Mutations at the interface of an antibody Fv and a YCII-related protein

The starting design is an antibody Fv modelled against a YCII-related domain-containing protein from Sordariomycetes. All structures and binding outcomes are computational estimates, and none has been measured.

Target sequence: MADSAPQTEWLVVVPDFPNTIQKRLDIRPTHFANLEPVKSRLKFGGAILKDKPSDPADPKTFDFAGSSFIVLADSKQEVIEFLKKDVYVEAGVWDVANAQIYAMKTAFRVP

Starting design: VH: EVQLVESGGNLVQPGGSLRLSCEVSGFTFDDYYMSWVRQAPGQGLEWLSIILSDDFIYYAESVKDRFTISRPDSKNTLYLQMNSLRAEDTGTYFCARITKDKIPRMDVWGQGTTVTVSS VL: DIQMTQSPSSLSASVGDRVTITCQASQDNKYVLNWYQQKPGKAPKLLIYGASKLQTGVSSKFSGSGSGTHFTLTISSLQPEDIATYYCQQFGISHNSFGGGTKVEIK

Here is the predicted structure of the unmutated complex.
Amino acid sequence: MADSAPQTEWLVVVPDFPNTIQKRLDIRPTHFANLEPVKSRLKFGGAILKDKPSDPADPKTFDFAGSSFIVLADSKQEVIEFLKKDVYVEAGVWDVANAQIYAMKTAFRVP
Amino acid sequence: EVQLVESGGNLVQPGGSLRLSCEVSGFTFDDYYMSWVRQAPGQGLEWLSIILSDDFIYYAESVKDRFTISRPDSKNTLYLQMNSLRAEDTGTYFCARITKDKIPRMDVWGQGTTVTVSS
Amino acid sequence: DIQMTQSPSSLSASVGDRVTITCQASQDNKYVLNWYQQKPGKAPKLLIYGASKLQTGVSSKFSGSGSGTHFTLTISSLQPEDIATYYCQQFGISHNSFGGGTKVEIK
Repeated sequence: MADSAPQTEWLVVVPDFPNTIQKRLDIRPTHFANLEPVKSRLKFGGAILKDKPSDPADPKTFDFAGSSFIVLADSKQEVIEFLKKDVYVEAGVWDVANAQIYAMKTAFRVP
Repeated sequence: EVQLVESGGNLVQPGGSLRLSCEVSGFTFDDYYMSWVRQAPGQGLEWLSIILSDDFIYYAESVKDRFTISRPDSKNTLYLQMNSLRAEDTGTYFCARITKDKIPRMDVWGQGTTVTVSS
Repeated sequence: DIQMTQSPSSLSASVGDRVTITCQASQDNKYVLNWYQQKPGKAPKLLIYGASKLQTGVSSKFSGSGSGTHFTLTISSLQPEDIATYYCQQFGISHNSFGGGTKVEIK
């Protein structure tokens, strides 16, 4: 499709399995490296925390609960394929079957 | 008691189709991932497919595009639809459940159902 | 493809012997490593998961060790009920591979 229209933004929320914080930290450099070639498709991305960390400057205080991002895609199936390839699925960090995937009508985004 | 019972194995001709079933009981079906594994006569185990949910399904390259795994929400049953069957698909087909955690493992297996593909 | 090389392919040992089976992965993908026992005509049974963790209800005569690409299963004292084929499995959700198996017999 020749496409002058913007692609749909998809909100993704993926929970972690219990007791996976250390495994997430061990695998995180690989996860980030694998995202770098496709980073232009990610309008937002980050880790979900169970609560505000006691020291935002100290990653040891981060109580990780999952990941969230907004990805540009033409369909939900494309988002599913994107998630299926992530090293966090293979490593048993992401409980990917319980991922939430929503098409977004984005009202605004600030710089 | 946890049980997985496969059925539907049969003699079929090359190019034919067959649907295997795995009925589960004694546990909450949605708490586990499910998988099919086969074993040719006198041979080792070969993983075929895993279904995490309707949206997250993986296949071995040897059966991709020919086999379809499913677990309909309204049933305690795992299915394997096998199309374009070949002689090398002959074997015993096991279903297994997989724990949902950071150390996934096939902790319970069915007893298997036998598929024979020959003229 | 992930290749799991299991050795030996078969062995015979005396009752009471310590038996060691090895499994080598072609690469260290940080996947889970599990061990299964399959008696003749039966379904596989999980023995060890995560390389070294004993499955509930499995005898402590079985133990697992190893990391990276090299793993072992040990049977501390072989008995007639341990006659079986043993399989290792490298478990990744999309990359699942079994070793070729080790058939264990009594002399």

The prefixes H: and L: mark the binder's heavy and light chains, each numbered sequentially, and unprefixed residues belong to the target. CDR-H2 lies against a target helix: H:F56 nestles among I80, L83, K84 and V96, H:I57 and H:Y58 hydrogen-bond to K84, and H:D55 forms a salt bridge with K76. In CDR-H3, H:K102 reaches N19, T20 and K23, while L:Y31, L:I93 and L:S94 gather around V89 and E90. Each mutant is built on the baseline, the best design so far.

1. H:L52W and H:F56Y alter two CDR-H2 residues, a leucine that grazes V96 and A97 and the phenylalanine among I80, L83, K84 and V96. Compared with the baseline, the pair produces much looser predicted binding. No reliable pose emerges. Added bulk or a hydroxyl in a nonpolar site could be responsible, but this mutant cannot separate the two.

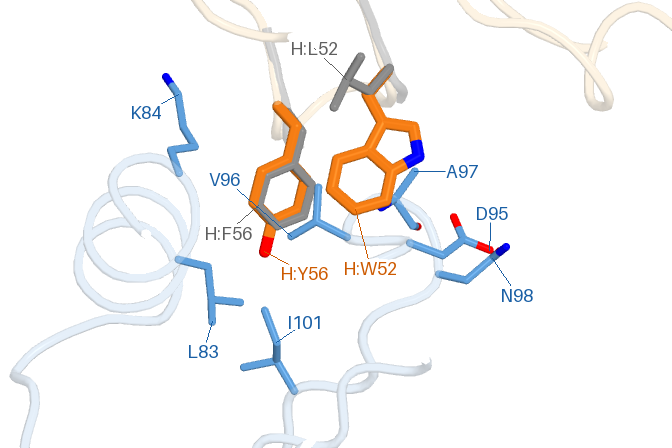
H:L52W and H:F56Y laid onto the earlier pose near L83, K84, V96 and A97, with old side chains gray, new ones orange and target residues blue. Dashes in these pictures mark polar contacts in a single prediction; only those that persist from model to model count as bonds in the text.

2. L:G92Y replaces a CDR-L3 glycine that only brushes E90. The mutant loses heavily on predicted affinity and cannot be placed with confidence. There may be too little room for a ring, or the loop may need a backbone conformation that glycine adopts most easily.

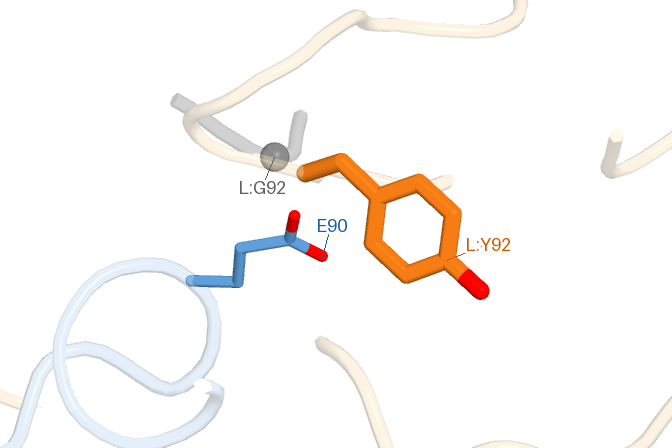
L:G92Y beside target E90.

3. H:K102E is paired with L:N96Q. The lysine lies against N19 and T20, hydrogen-bonding to the N19 backbone and, through its own backbone, to K23; the CDR-L3 asparagine has no steady contact. The predicted effect is favorable, and this mutant becomes the baseline. H:E102 keeps T20 and the K23 bond but gives up N19, while L:Q96 remains clear of the target. Removing a positive charge near K23 plausibly helps, although neither mutation is tested alone.

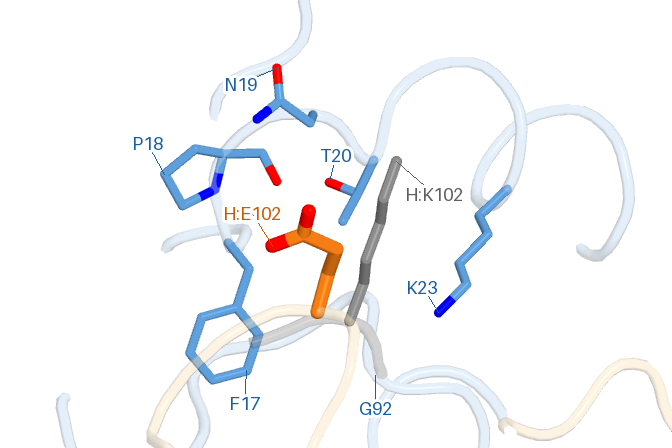
H:K102E with target N19, T20 and K23.

4. H:F56P exchanges the ring that now touches I80, L83, K84, V96 and A97 for proline. This is predicted to reduce affinity sharply, and no dependable pose is found. Proline probably fails to cover the hydrophobic patch, and it may also distort the loop.

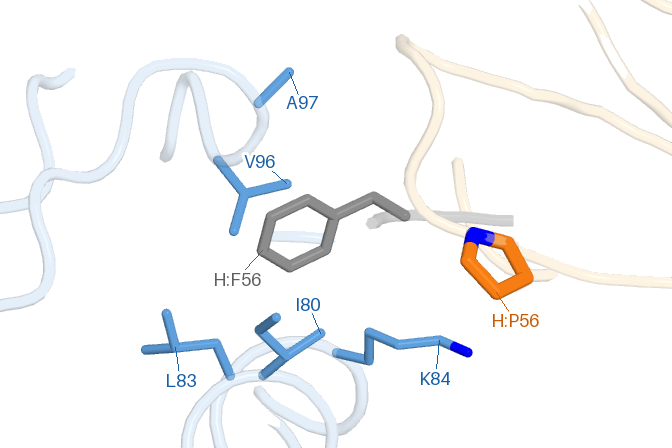
H:F56P laid onto the earlier pose, with I80, L83, K84, V96 and A97.

5. H:L52W now appears alone, replacing the leucine that lightly touches V96 and A97. In predicted binding it falls far short of the baseline, again without a credible pose. Tryptophan is therefore damaging by itself, and H:F56Y need not be blamed for mutant 1. The leucine's slight contact apparently does not signal spare room.

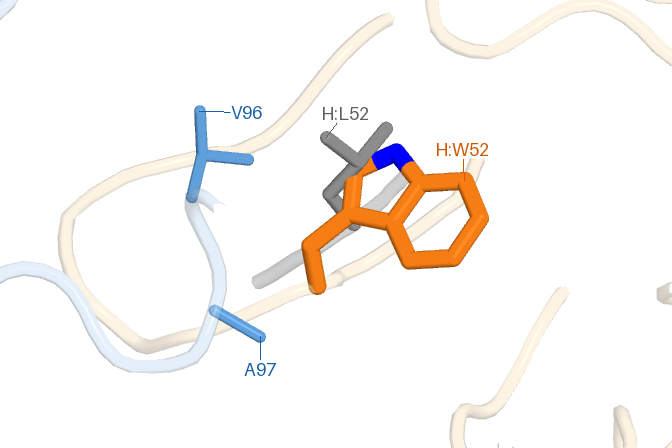
H:L52W beside target V96 and A97.

6. H:L52Y changes the same leucine, and H:D55S replaces an aspartate that in this baseline rests against I80. With both present, the binder's hold is expected to loosen greatly. The complex has no trustworthy arrangement. A second aromatic at H:52 fits the idea of crowding, though the serine may contribute.

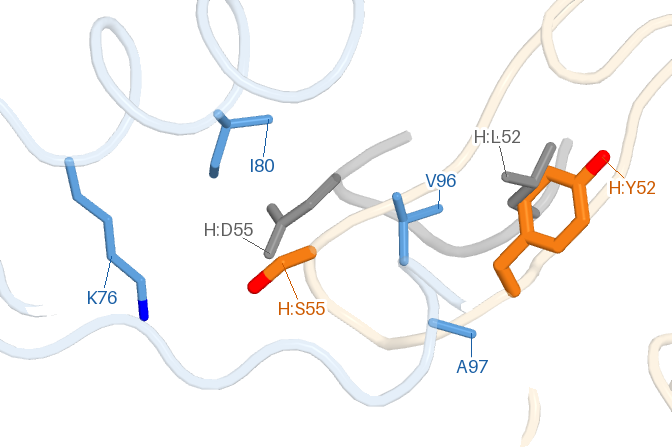
H:L52Y and H:D55S with target K76, I80, V96 and A97.

7. H:E102A removes the glutamate that touches T20, and L:I93F enlarges the isoleucine against V89; the backbones of these binder residues bond to K23 and E90, respectively. The pair produces roughly equivalent predicted binding, so the baseline stays. Both backbone bonds survive, L:F93 still meets V89, the T20 contact disappears, and L:K30 gains contact with I27. Bonds that need no particular side chain may explain the tolerance, unless the two mutations offset each other.

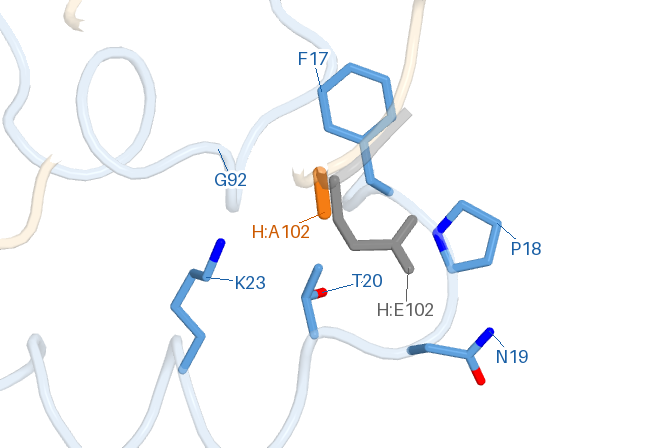
H:E102A with target N19, T20 and K23.

8. H:S53N and H:D101N replace a CDR-H2 serine that skims A97 and a CDR-H3 aspartate that skims F17. The mutant wins on predicted affinity, and both mutations are carried forward. H:N53 hydrogen-bonds to the A97 backbone and H:L52 settles against A97, while H:N101 remains marginal at F17. The longer amide's new bond is a likely source of the gain, but losing the charge at H:101 could also matter.

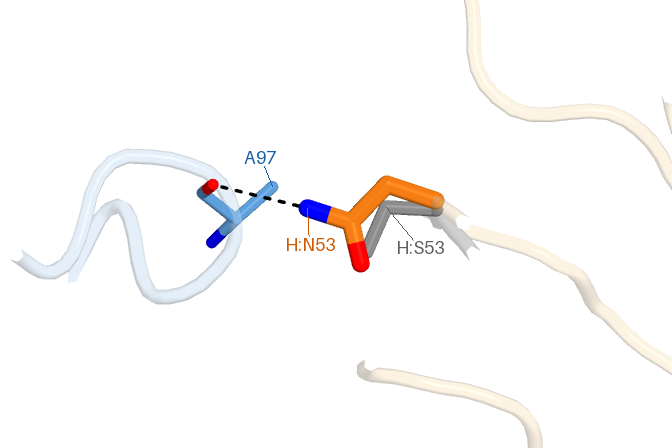
H:S53N beside target A97.

9. H:Y58R is combined with L:G92L. The tyrosine lies along K84 and hydrogen-bonds to its backbone, and the glycine is at the edge of E90. The computed effect is strongly unfavorable, leaving no reliable pose. Arginine brings a positive charge next to a lysine, and leucine occupies a position that already responded badly to tyrosine, so either could be the cause.

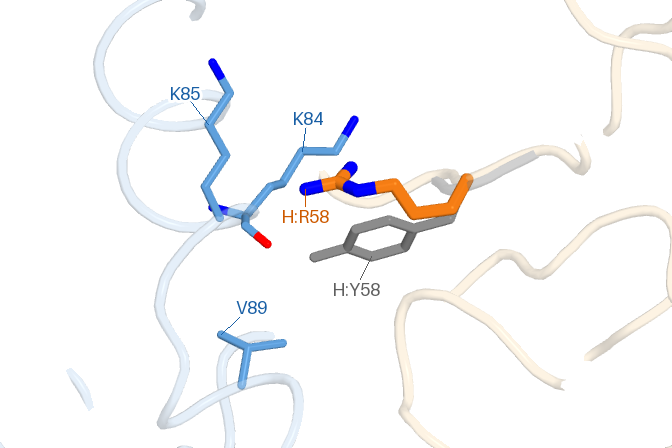
H:Y58R laid onto the earlier pose, with K84, K85 and V89.

10. H:P104Q replaces a CDR-H3 proline with no lasting target contact. The change is predicted to enhance affinity and joins the baseline. Glutamine makes only faint contact with target F17 and G92, too little to explain the gain. Releasing proline's backbone constraint may let the loop sit better.

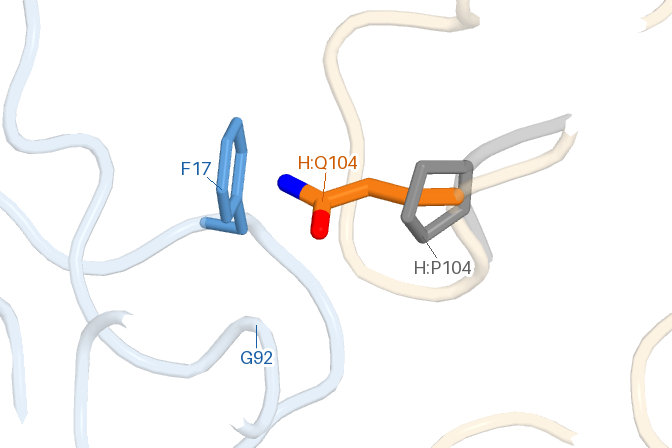
H:P104Q with target F17 and G92.

11. H:N53D converts the asparagine bonded to the A97 backbone into an acid of nearly identical shape. The mutant greatly underperforms the baseline in predicted binding. The bond vanishes and H:D53 merely grazes A97; a new backbone-to-backbone bond between L:I93 and E90 does not compensate. Asparagine can donate a hydrogen bond to a carbonyl, whereas charged aspartate cannot, which suggests that this position wants a neutral donor.

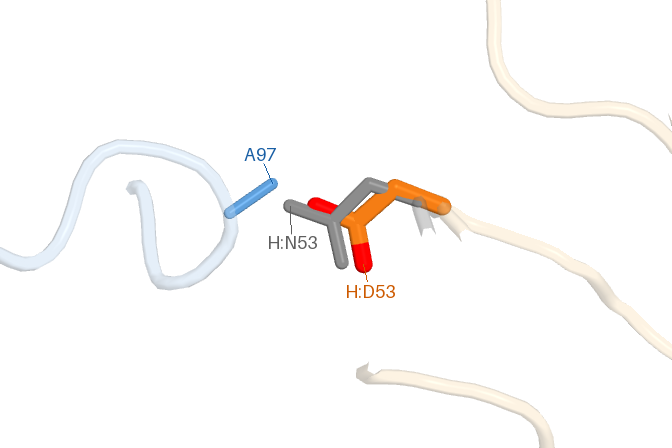
H:N53D beside target A97.

12. H:Y58I and L:G92K revisit the tyrosine bonded to K84 and the glycine bordering E90. Together they are expected to loosen the binder's hold considerably. H:I58 still touches K84 but has no hydroxyl to bond with its backbone, and L:K92 leans on E90 without forming a salt bridge. The lost bond, the lost glycine or both may account for the decline.

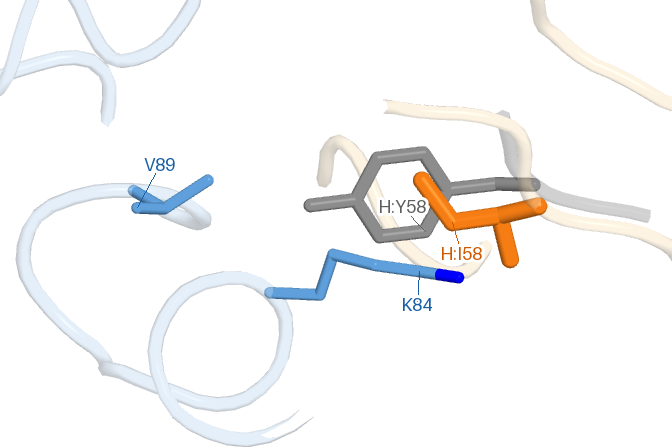
H:Y58I with target K84 and V89.

13. H:I57L changes a residue whose backbone bonds to K84, and L:G92V again replaces the glycine near E90. The pair produces looser predicted binding. H:L57 preserves its bond. L:V92 presses against E90, which gains a hydrogen bond from L:Y31 but loses those to L:I93 and L:S94. Since the losses cluster in CDR-L3, valine is the likelier cause, though it is not isolated.

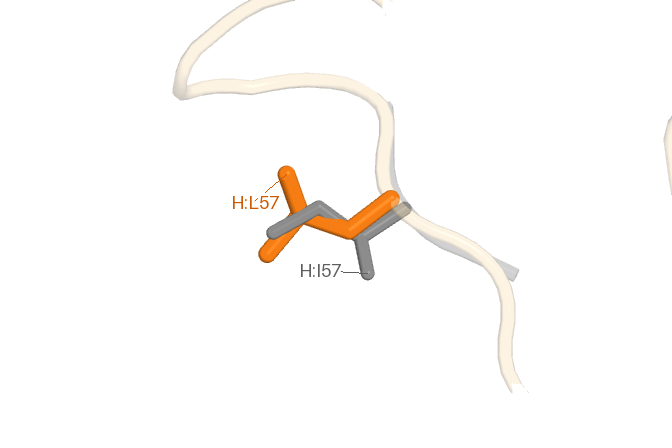
H:I57L, with no target residue close enough to be drawn.

14. H:K100D and H:N101Y alter adjacent CDR-H3 residues, each in slight contact with F17. The mutant loses badly on predicted affinity. H:D100 moves against F17 and H:Y101 brushes P18, but H:E102 loses both T20 and its bond to K23, and L:K30 loses the I27 contact present in this baseline. The charge reversal, the added bulk or both seem to displace the loop.

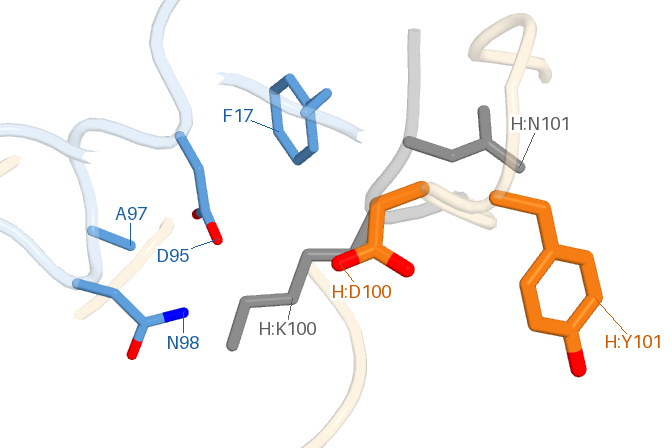
H:K100D and H:N101Y with target F17, D95, A97 and N98.

15. H:D55E lengthens the aspartate against I80, and H:F56W enlarges the ring contacting I80, L83, K84, V96 and A97. The predicted effect is unfavorable. H:E55 trades I80 for a salt bridge with K76, and H:W56 touches the same residues as phenylalanine. These contacts do not readily explain the loss; the larger ring may fit less well, and an exposed salt bridge often adds little.

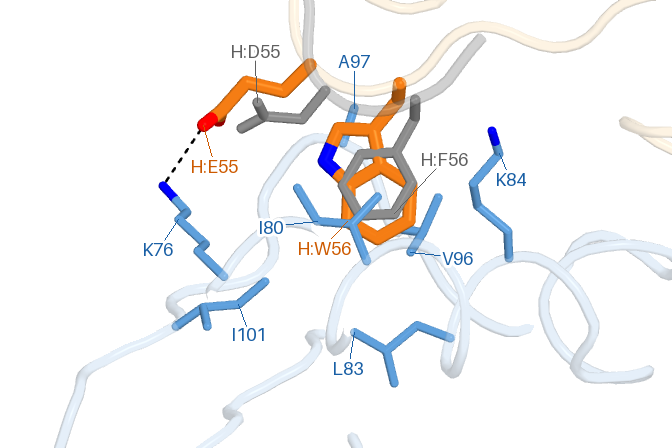
H:D55E and H:F56W with target K76, I80, L83, K84, V96 and A97.

The best design is mutant 10, which carries H:S53N, H:D101N, H:K102E, H:P104Q and L:N96Q. Its interface is modelled with confidence, and it is predicted to bind far better than the starting design.

Final design: VH: EVQLVESGGNLVQPGGSLRLSCEVSGFTFDDYYMSWVRQAPGQGLEWLSIILNDDFIYYAESVKDRFTISRPDSKNTLYLQMNSLRAEDTGTYFCARITKNEIQRMDVWGQGTTVTVSS VL: DIQMTQSPSSLSASVGDRVTITCQASQDNKYVLNWYQQKPGKAPKLLIYGASKLQTGVSSKFSGSGSGTHFTLTISSLQPEDIATYYCQQFGISHQSFGGGTKVEIK

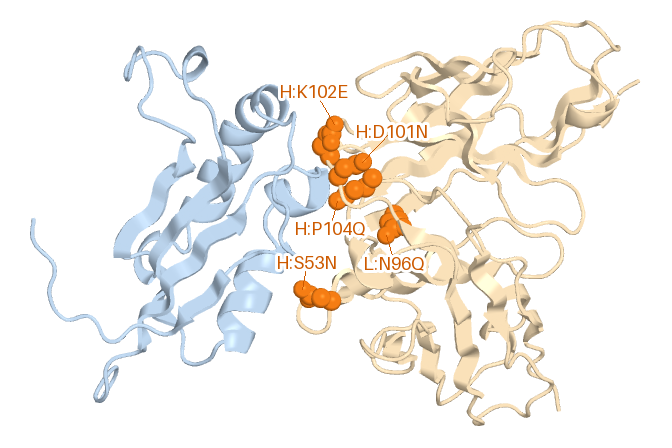
The final complex, with the target pale blue, the binder pale orange and side chains that differ from the start as orange spheres.

The predictions favor a binder centered on CDR-H2. Phenylalanine at H:56 covers the patch formed by I80, L83, K84, V96 and A97, while H:Y58 and the H:57 backbone hydrogen-bond to K84. Target A97, flanked by H:Y33 and H:L52, is best served by a neutral donor such as asparagine at H:53. On the light chain, glycine at L:92 appears to let L:I93 and L:S94 bond to E90, with a hydrophobic side chain at L:93 meeting V89. In CDR-H3, the predictions favor glutamine over proline at H:104 and designs that keep the H:102 backbone bond to K23, with glutamate or alanine there in place of lysine.

The same predictions argue against tryptophan at H:52, aspartate at H:53, proline at H:56 and tyrosine at L:92. On the weaker evidence of paired mutations, they also discourage tyrosine at H:52, other replacements of H:F56, H:Y58 or L:G92, and the combination of H:K100D with H:N101Y.